# Substitutions in a minibinder against pectate lyase

The target is pectate lyase: MPSVVSQTAGANKGLKVSDGSCTPQNPDPTDPGPGPTDPDPTDPPTGTNLSIGAGADGSSKASGTSYGNVVDGSTSTYWSPSGSTGSVSVKWGSATTVSKVTIRLASGSGTIGSYRVLNNDTGAVLASGSGAGTIGFSSTSLKKVTFEITSASGTPRIAEFETYAS

The starting binder is: GSVDYSKYKKLRLYVYDPETKSFEEYIIPIDEDGDFEMPEEQEDALLIKGIGRNNIKKTINANFDKVLRGEYVTINGYTVRIELELRQ

Predicted starting complex, target first:
Amino acid sequence: MPSVVSQTAGANKGLKVSDGSCTPQNPDPTDPGPGPTDPDPTDPPTGTNLSIGAGADGSSKASGTSYGNVVDGSTSTYWSPSGSTGSVSVKWGSATTVSKVTIRLASGSGTIGSYRVLNNDTGAVLASGSGAGTIGFSSTSLKKVTFEITSASGTPRIAEFETYAS
Amino acid sequence: GSVDYSKYKKLRLYVYDPETKSFEEYIIPIDEDGDFEMPEEQEDALLIKGIGRNNIKKTINANFDKVLRGEYVTINGYTVRIELELRQ
Repeated sequence: MPSVVSQTAGANKGLKVSDGSCTPQNPDPTDPGPGPTDPDPTDPPTGTNLSIGAGADGSSKASGTSYGNVVDGSTSTYWSPSGSTGSVSVKWGSATTVSKVTIRLASGSGTIGSYRVLNNDTGAVLASGSGAGTIGFSSTSLKKVTFEITSASGTPRIAEFETYAS
Repeated sequence: GSVDYSKYKKLRLYVYDPETKSFEEYIIPIDEDGDFEMPEEQEDALLIKGIGRNNIKKTINANFDKVLRGEYVTINGYTVRIELELRQ
């Protein structure tokens, strides 16, 4: 009786009931249902990039680059430290709730070996890791968040330092 | 379309504050790469108004003729006059 091992259950008949969690691609009547569960884990980050219009500064910059390039919404502009390591920060005029950052590298970038994400208001380390991409941490209210590159191969080129409330 | 900011050594923003009914002056040095060297205190004060380096640049780029004529422009709802000072 273990028919539960039927892996090709096709039980759903190809009818998709979710909508818009990644892309709105199915004409599925399920649009508004509050998906009581989390979105698919592979879904891209959503929400508003809080870095647009924010300030930026950092530890050093390579000639021809700018801290502001990480908050301009363009992947064709970038900041590089003056060597292979350094830090860049996003800052606001008032406390801003952030739980997630996305680091996007520009074409031709070196690689990030290790990094920390810092709450500059308190000095707390919000996250650490390697590489670039989306970095989540416990929701916090802060005026300045720092991405610190502590080791790298070649020279990193940070095109965007995106920040999100959720 | 962008302005070549490396030609200038600084810009001055005169931002009208409707609460004080006066213009506030901000002086922003520009380095030889065209990057704005915003003093921390001034950047923080402008950020309270929602005025960041990128909306300043975007506004100048879009309104360069007006800026050169000394005409008012708008940044995040504020009336602003902008002066660019040439490097030698």

Every structure and every effect on binding described here is a computed estimate that has not been tested by experiment.

1. The binder's loop residue Asp31 forms a salt bridge with the target's Lys61. What does D31N do to complex formation? Complex formation is predicted to be strongly disfavoured. The variant finds no dependable position on the target, and the starting design remains the running best. Asparagine is about the size of aspartate and can still hydrogen-bond, but it is neutral, so Lys61 probably needs the negative charge itself.

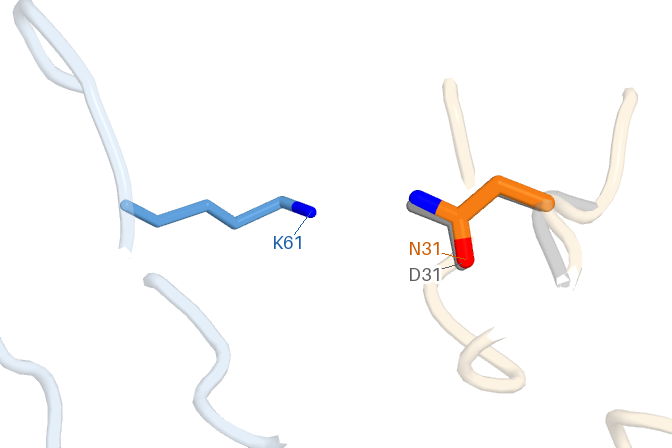
D31N beside the target's Lys61, with the designs superimposed; in the close-ups the old side chain is gray, the new one orange and the target's residues blue. Each close-up shows one of several predicted models, with close polar atoms joined by dashes; only those that persist from model to model count as bonds in the text.

2. Leu47, on the binder's first helix, lies against the target's Ala54, Gly55, Lys91 and Trp92. What is the binding outcome of L47S? A large predicted reduction, with no reliable placement of the binder. Glycine and alanine leave a shallow surface that a nonpolar side chain can cover. Serine is short and polar, and probably leaves much of that patch bare.

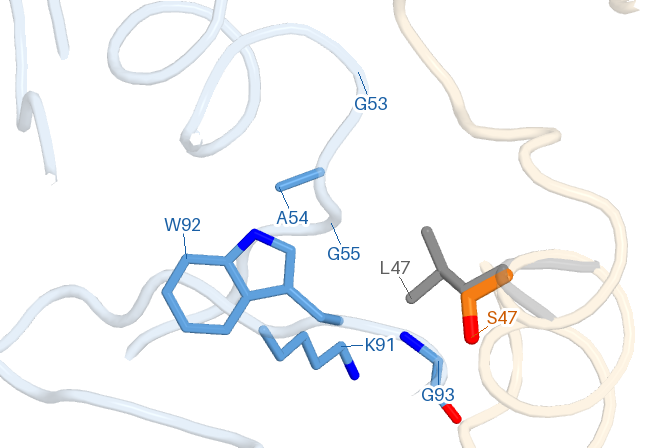
L47S overlaid on the earlier complex, with target residues Ala54, Gly55, Lys91 and Trp92.

3. On the same helix, Glu43 rests against the target's Lys91 and makes a salt bridge with it, but also sits near the like-charged target residue Asp57. How would you characterise the impact of E43V on the bound state? The bound state is predicted to be greatly destabilised, and its geometry becomes uncertain. Valine removes any repulsion from Asp57, but it also gives up the salt bridge, which appears to matter more.

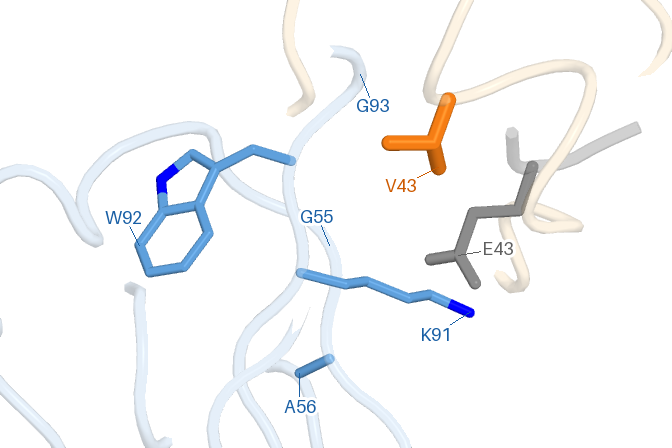
E43V with target residues Gly55, Ala56, Lys91, Trp92 and Gly93.

4. Its neighbour in the binder, Asp44, only grazes the target's Lys91. In which direction does D44A shift affinity? Downward; predicted affinity drops, though less steeply than in the earlier variants. No clear binding arrangement emerges. So faint a contact hardly explains the loss, but charges attract at a distance, and Asp44 may add to the negative surroundings that suit Lys91.

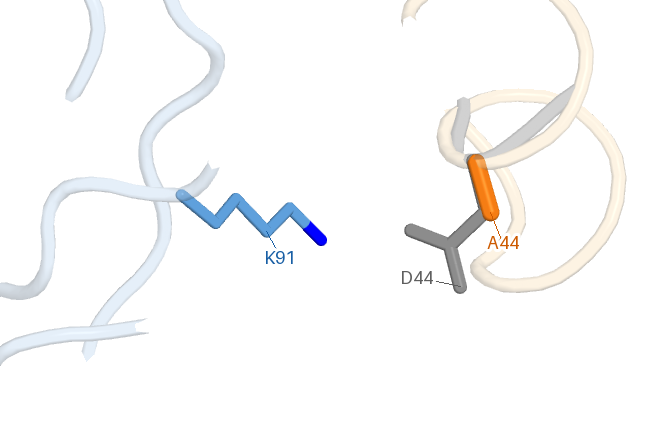
D44A overlaid on the earlier complex, beside the target's Lys91.

5. Return to the binder's Glu43, paired with the target's Lys91 and close to its Asp57. How does E43L affect complex formation? It is predicted to be heavily disfavoured, and the binder has no settled place on the target. Leucine reaches further than valine and could in principle lie along the lysine's hydrocarbon stem. The result suggests that such packing cannot stand in for the charge pair.

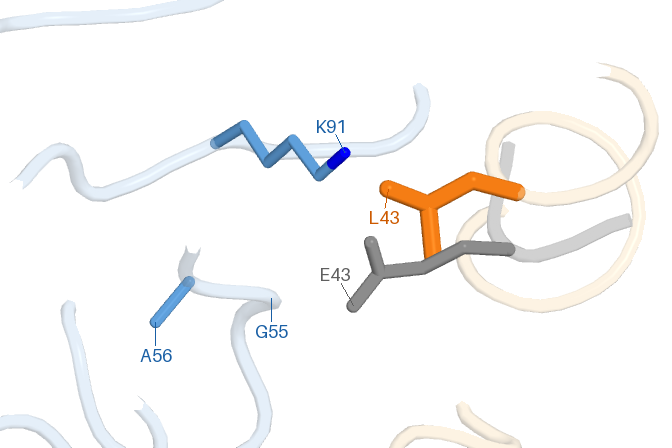
E43L overlaid on the earlier complex, with target residues Gly55, Ala56 and Lys91.

6. What is the binding outcome of E43I, which puts isoleucine in place of that same partner of the target's Lys91? A sharp predicted reduction, again without a trustworthy model of the complex. Valine, leucine and isoleucine differ in size and branching, yet all fare badly here. The simplest inference is that they all miss glutamate's carboxylate, so Glu43 stays.

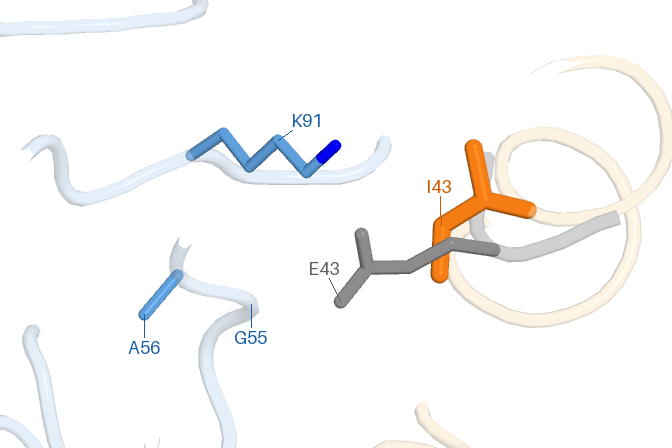
E43I overlaid on the earlier complex, with target residues Gly55, Ala56 and Lys91.

7. Consider again the binder's Leu47, set against the target's Ala54, Gly55, Lys91 and Trp92. What is the impact of L47Y on the bound state? In the prediction it is severely destabilised, and no definite docking position survives. Tyrosine offers plenty of surface, but its rigid ring may be too bulky for a spot so close to the target's backbone. Taken with serine, this points to a narrow range of suitable sizes.

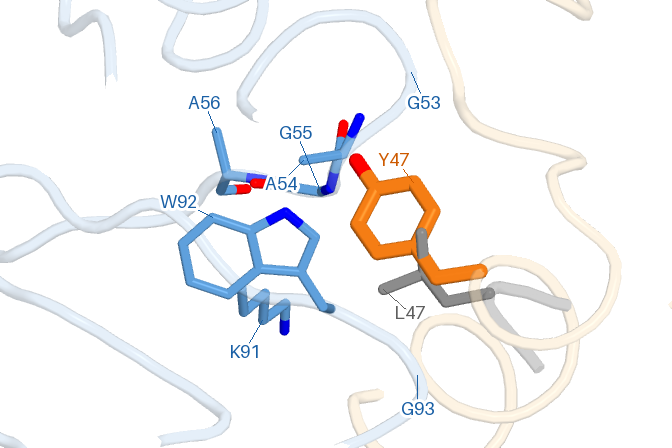
L47Y overlaid on the earlier complex, with target residues including Ala54, Gly55, Lys91 and Trp92.

8. Which way does affinity move with L47I, which swaps the leucine on that same target patch for its isomer? Downward; affinity is expected to fall a long way, and the binder's placement is unresolved. Isoleucine matches leucine in size and is similarly hydrophobic, but it branches next to the backbone and is somewhat less at home in a helix. All the substitutions at this position fit the idea that leucine's particular shape matters.

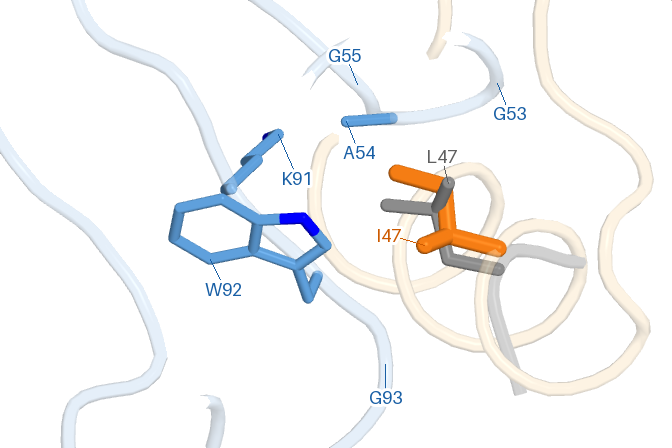
L47I overlaid on the earlier complex, with target residues including Ala54, Gly55, Lys91 and Trp92.

9. On the binder's second helix, Asn54 hydrogen-bonds to the backbone of the target's Gly68 and rests against its Asp72. What does N54S do to complex formation? Complex formation is predicted to be much less favourable, with no convincing bound arrangement. Serine can also hydrogen-bond, but it is shorter and probably cannot span the gap to that backbone. The starting design is still the running best.

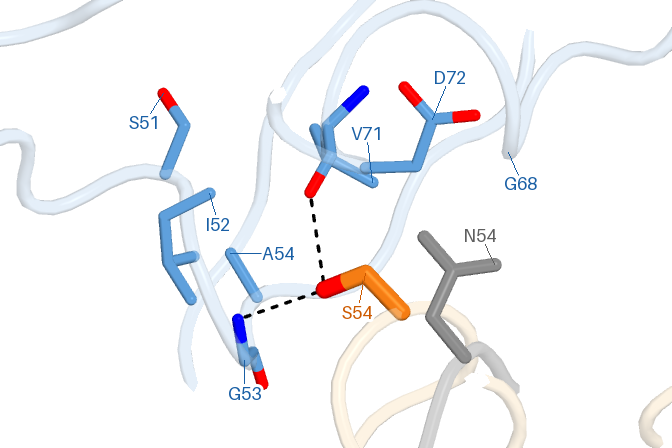
N54S with target residues including Gly68, Val71 and Asp72.

10. Ile48, on the binder's first helix, leans on Gly93 in a target loop. What is the binding outcome of I48K? A predicted improvement, and this variant becomes the running best. Lys48 still lies against Gly93, while the binder shifts on the target. The substitution brings no new partner, so the contacts do not explain the gain. Possibly lysine suits a partly exposed helical position, touching the glycine with its stem while its charge stays in water.

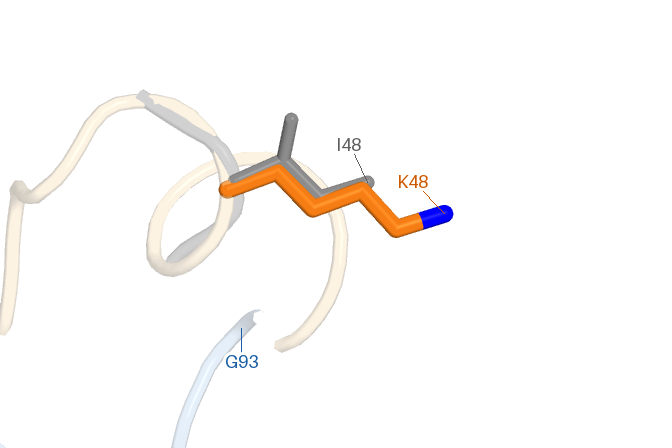
I48K beside the target's Gly93, with the two designs superimposed.

11. In the running best, now carrying Lys48, the binder's Lys66 sits on the second helix and has no lasting contact with the target. How would you characterise the impact of K66L on the bound state? Its predicted stability is essentially unaltered. The binder moves somewhat, but Leu66 finds no regular partner either. A hydrophobic side chain presumably gains little with no target surface to bury against, and the substitution is not carried forward.

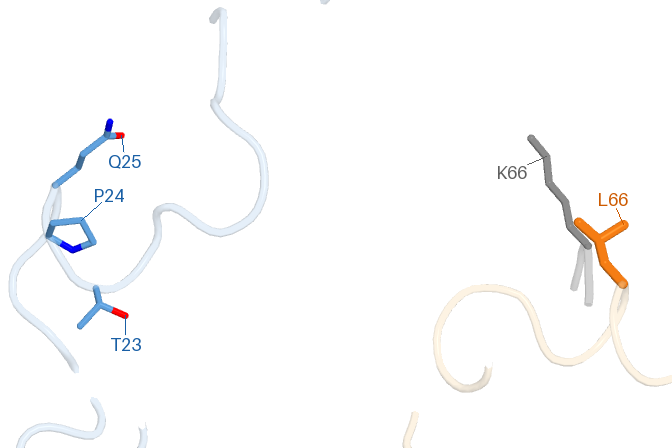
K66L with target residues Thr23, Pro24 and Gln25.

12. The binder's loop residue Asp35 forms a salt bridge with the target's Lys61, and both touches and hydrogen-bonds to its Ser66. In which direction does D35E shift affinity? Downward; a steep drop is predicted, and the complex loses its well-defined geometry. Glutamate keeps the charge but adds a methylene group. That extra length probably carries the carboxylate away from the spot where it can serve both Lys61 and Ser66.

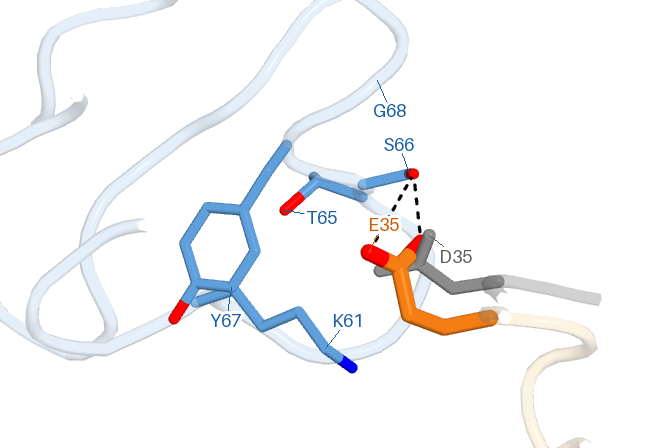
D35E with target residues Lys61, Thr65, Ser66, Tyr67 and Gly68.

13. Glu40, on the binder's first helix, makes only glancing contact with the target's Lys91. How does E40K affect complex formation? It is predicted to be strongly disfavoured, and the binder cannot be placed with any certainty. The likely cause is electrostatic, since the substitution turns a negative charge near Lys91 into a positive one. As with Asp44, a residue may matter even when it scarcely meets the target.

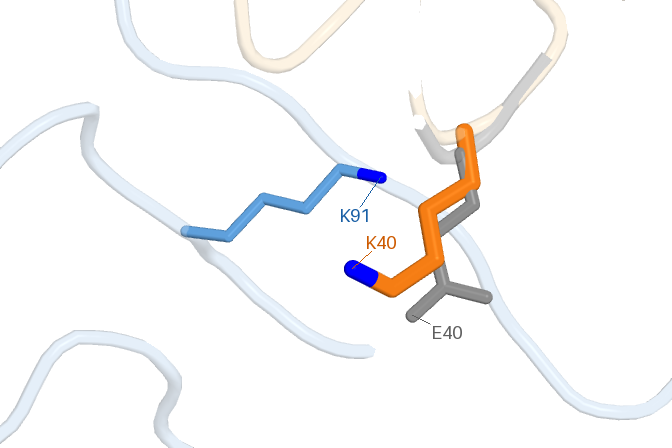
E40K beside the target's Lys91.

14. The binder's loop residue Asp33 now nestles against the target's Ser63 and Gly64 and hydrogen-bonds to the Gly64 backbone. What is the binding outcome of D33A? A major predicted reduction, with no credible arrangement of the two proteins. Alanine's methyl group cannot accept a hydrogen bond, so the link to this target loop is presumably lost. The aspartate may also help hold the binder's own loop in shape.

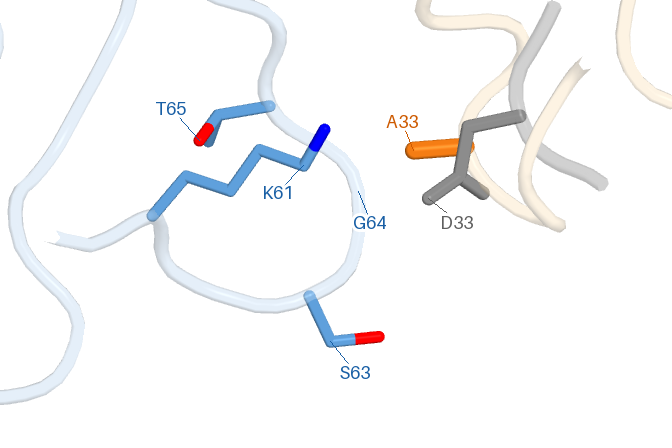
D33A with target residues Lys61, Ser63, Gly64 and Thr65.

15. The binder's Lys48 lies against the target's Gly93. What is the impact of K48Y on the bound state? The bound state is predicted to be destabilised, plainly though not drastically, and the binder's position becomes doubtful. Both isoleucine and lysine can sit against Gly93, whereas a broad, stiff ring may be harder to accommodate. The running best keeps Lys48.

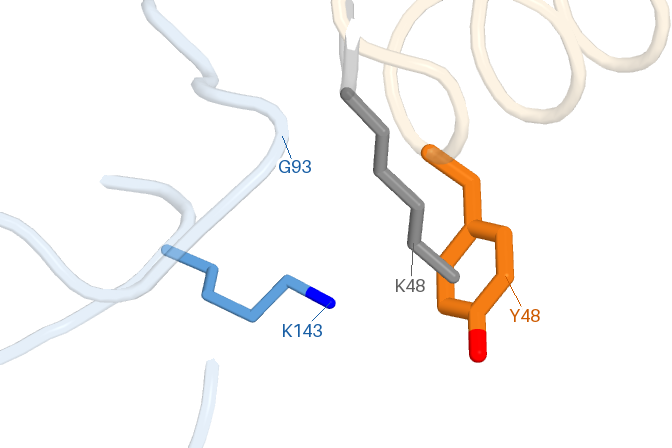
K48Y with target residues Gly93 and Lys143.

16. Ser22, on the binder's second strand, has no persistent contact with the target. Which way does S22K move affinity? Upward; predicted affinity rises, and Lys22 joins Lys48 in the running best. The binder's position adjusts, yet Lys22 makes no sustained contact either, so direct interactions cannot account for the gain. An indirect effect on the binder's fold or overall charge is possible.

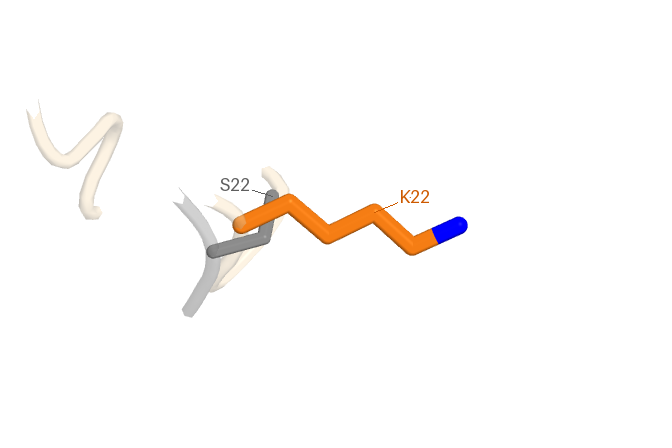
S22K on the binder, with no target residue near enough to be drawn.

17. Gly52, in the binder loop just before the second helix, brushes the target's Gly53 and Ala54. What does G52A do to complex formation? Complex formation is predicted to be strongly favoured, and the running best takes on Ala52. The alanine still only skims the same target residues. Elsewhere, the binder's Leu47 stops packing against the target's Ala54, and its Asn54 against the target's Asp72, so added contact is not the explanation. Alanine restricts the backbone more than glycine does, and may steady the loop in a shape suited to binding.

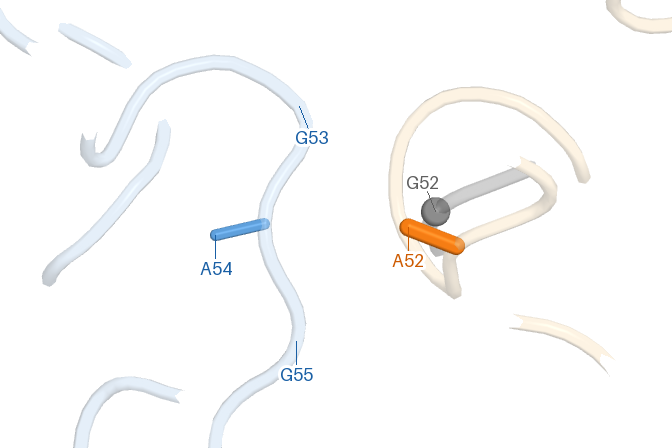
G52A with target residues Gly53, Ala54 and Gly55.

18. Arg53, on the binder's second helix, hydrogen-bonds to the backbone of the target's Ala56 and lies against its Gly68. What is the binding outcome of R53L? A large predicted reduction, so the running best keeps Arg53. The binder adopts a different arrangement, in which Leu53 holds no stable contact with the target. Leucine has neither arginine's reach nor its hydrogen-bond donors, which suggests that the link to Ala56 helps set the binder's orientation.

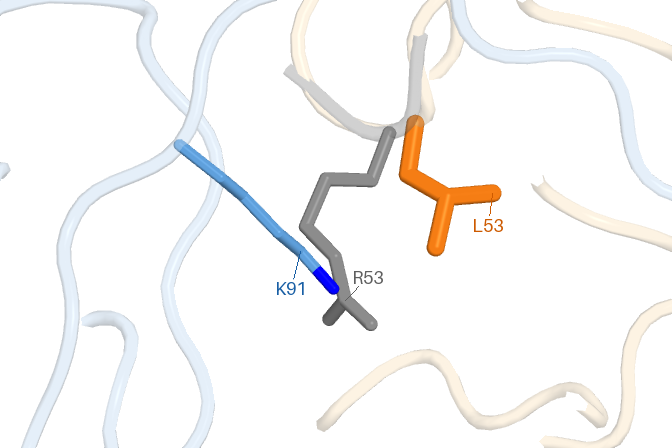
R53L with the target's Lys91, the two designs superimposed.

The best design overall carries S22K+I48K+G52A. It is predicted to bind far better than the starting design, and its interface is modelled with confidence. Its sequence is: GSVDYSKYKKLRLYVYDPETKKFEEYIIPIDEDGDFEMPEEQEDALLKKGIARNNIKKTINANFDKVLRGEYVTINGYTVRIELELRQ

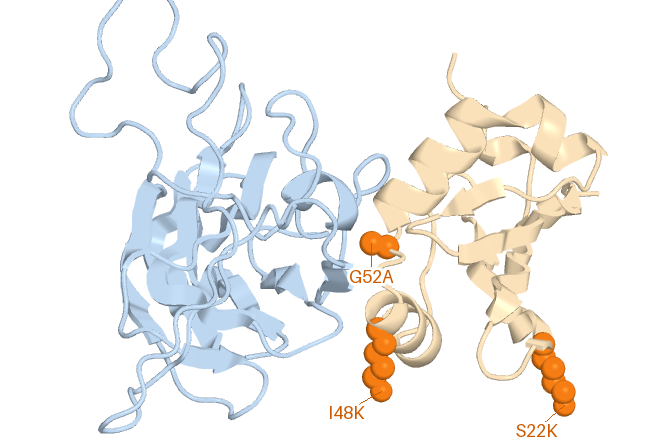
The whole final complex, with the target pale blue, the binder pale orange and the side chains that differ from the start as orange spheres.

What, then, does this target want from a binder? The predictions favour acidic side chains around its Lys61 and Lys91. In the final design, the binder's Asp31 and Asp35 form salt bridges with Lys61, while Asp33 hydrogen-bonds to the target's Ser63 and Gly64 backbone, and Asp35 to its Ser66. The binder's Glu43 and Asp44 pair with Lys91, and Glu43 also hydrogen-bonds to the target's Ala56 backbone. Glu40 and Glu43 both appear worth keeping despite lying near the target's Asp57.

Alongside these charges, the predictions favour leucine at binder position 47, fitted against the target's Gly55, Lys91 and Trp92, and a flexible lysine at 48 against its Gly93. They also favour polar side chains long enough to reach the target's backbone, with Arg53 bonding to Ala56 and Asn54 to Gly68. Alanine at binder position 52 and lysine at 22 are preferred too, probably for indirect reasons.

The changes to avoid, on these predictions, are removing or reversing the binder's interface acids, lengthening Asp35, altering the size or branching of Leu47, putting tyrosine at 48, and trading Arg53 or Asn54 for side chains that cannot make their backbone hydrogen bonds.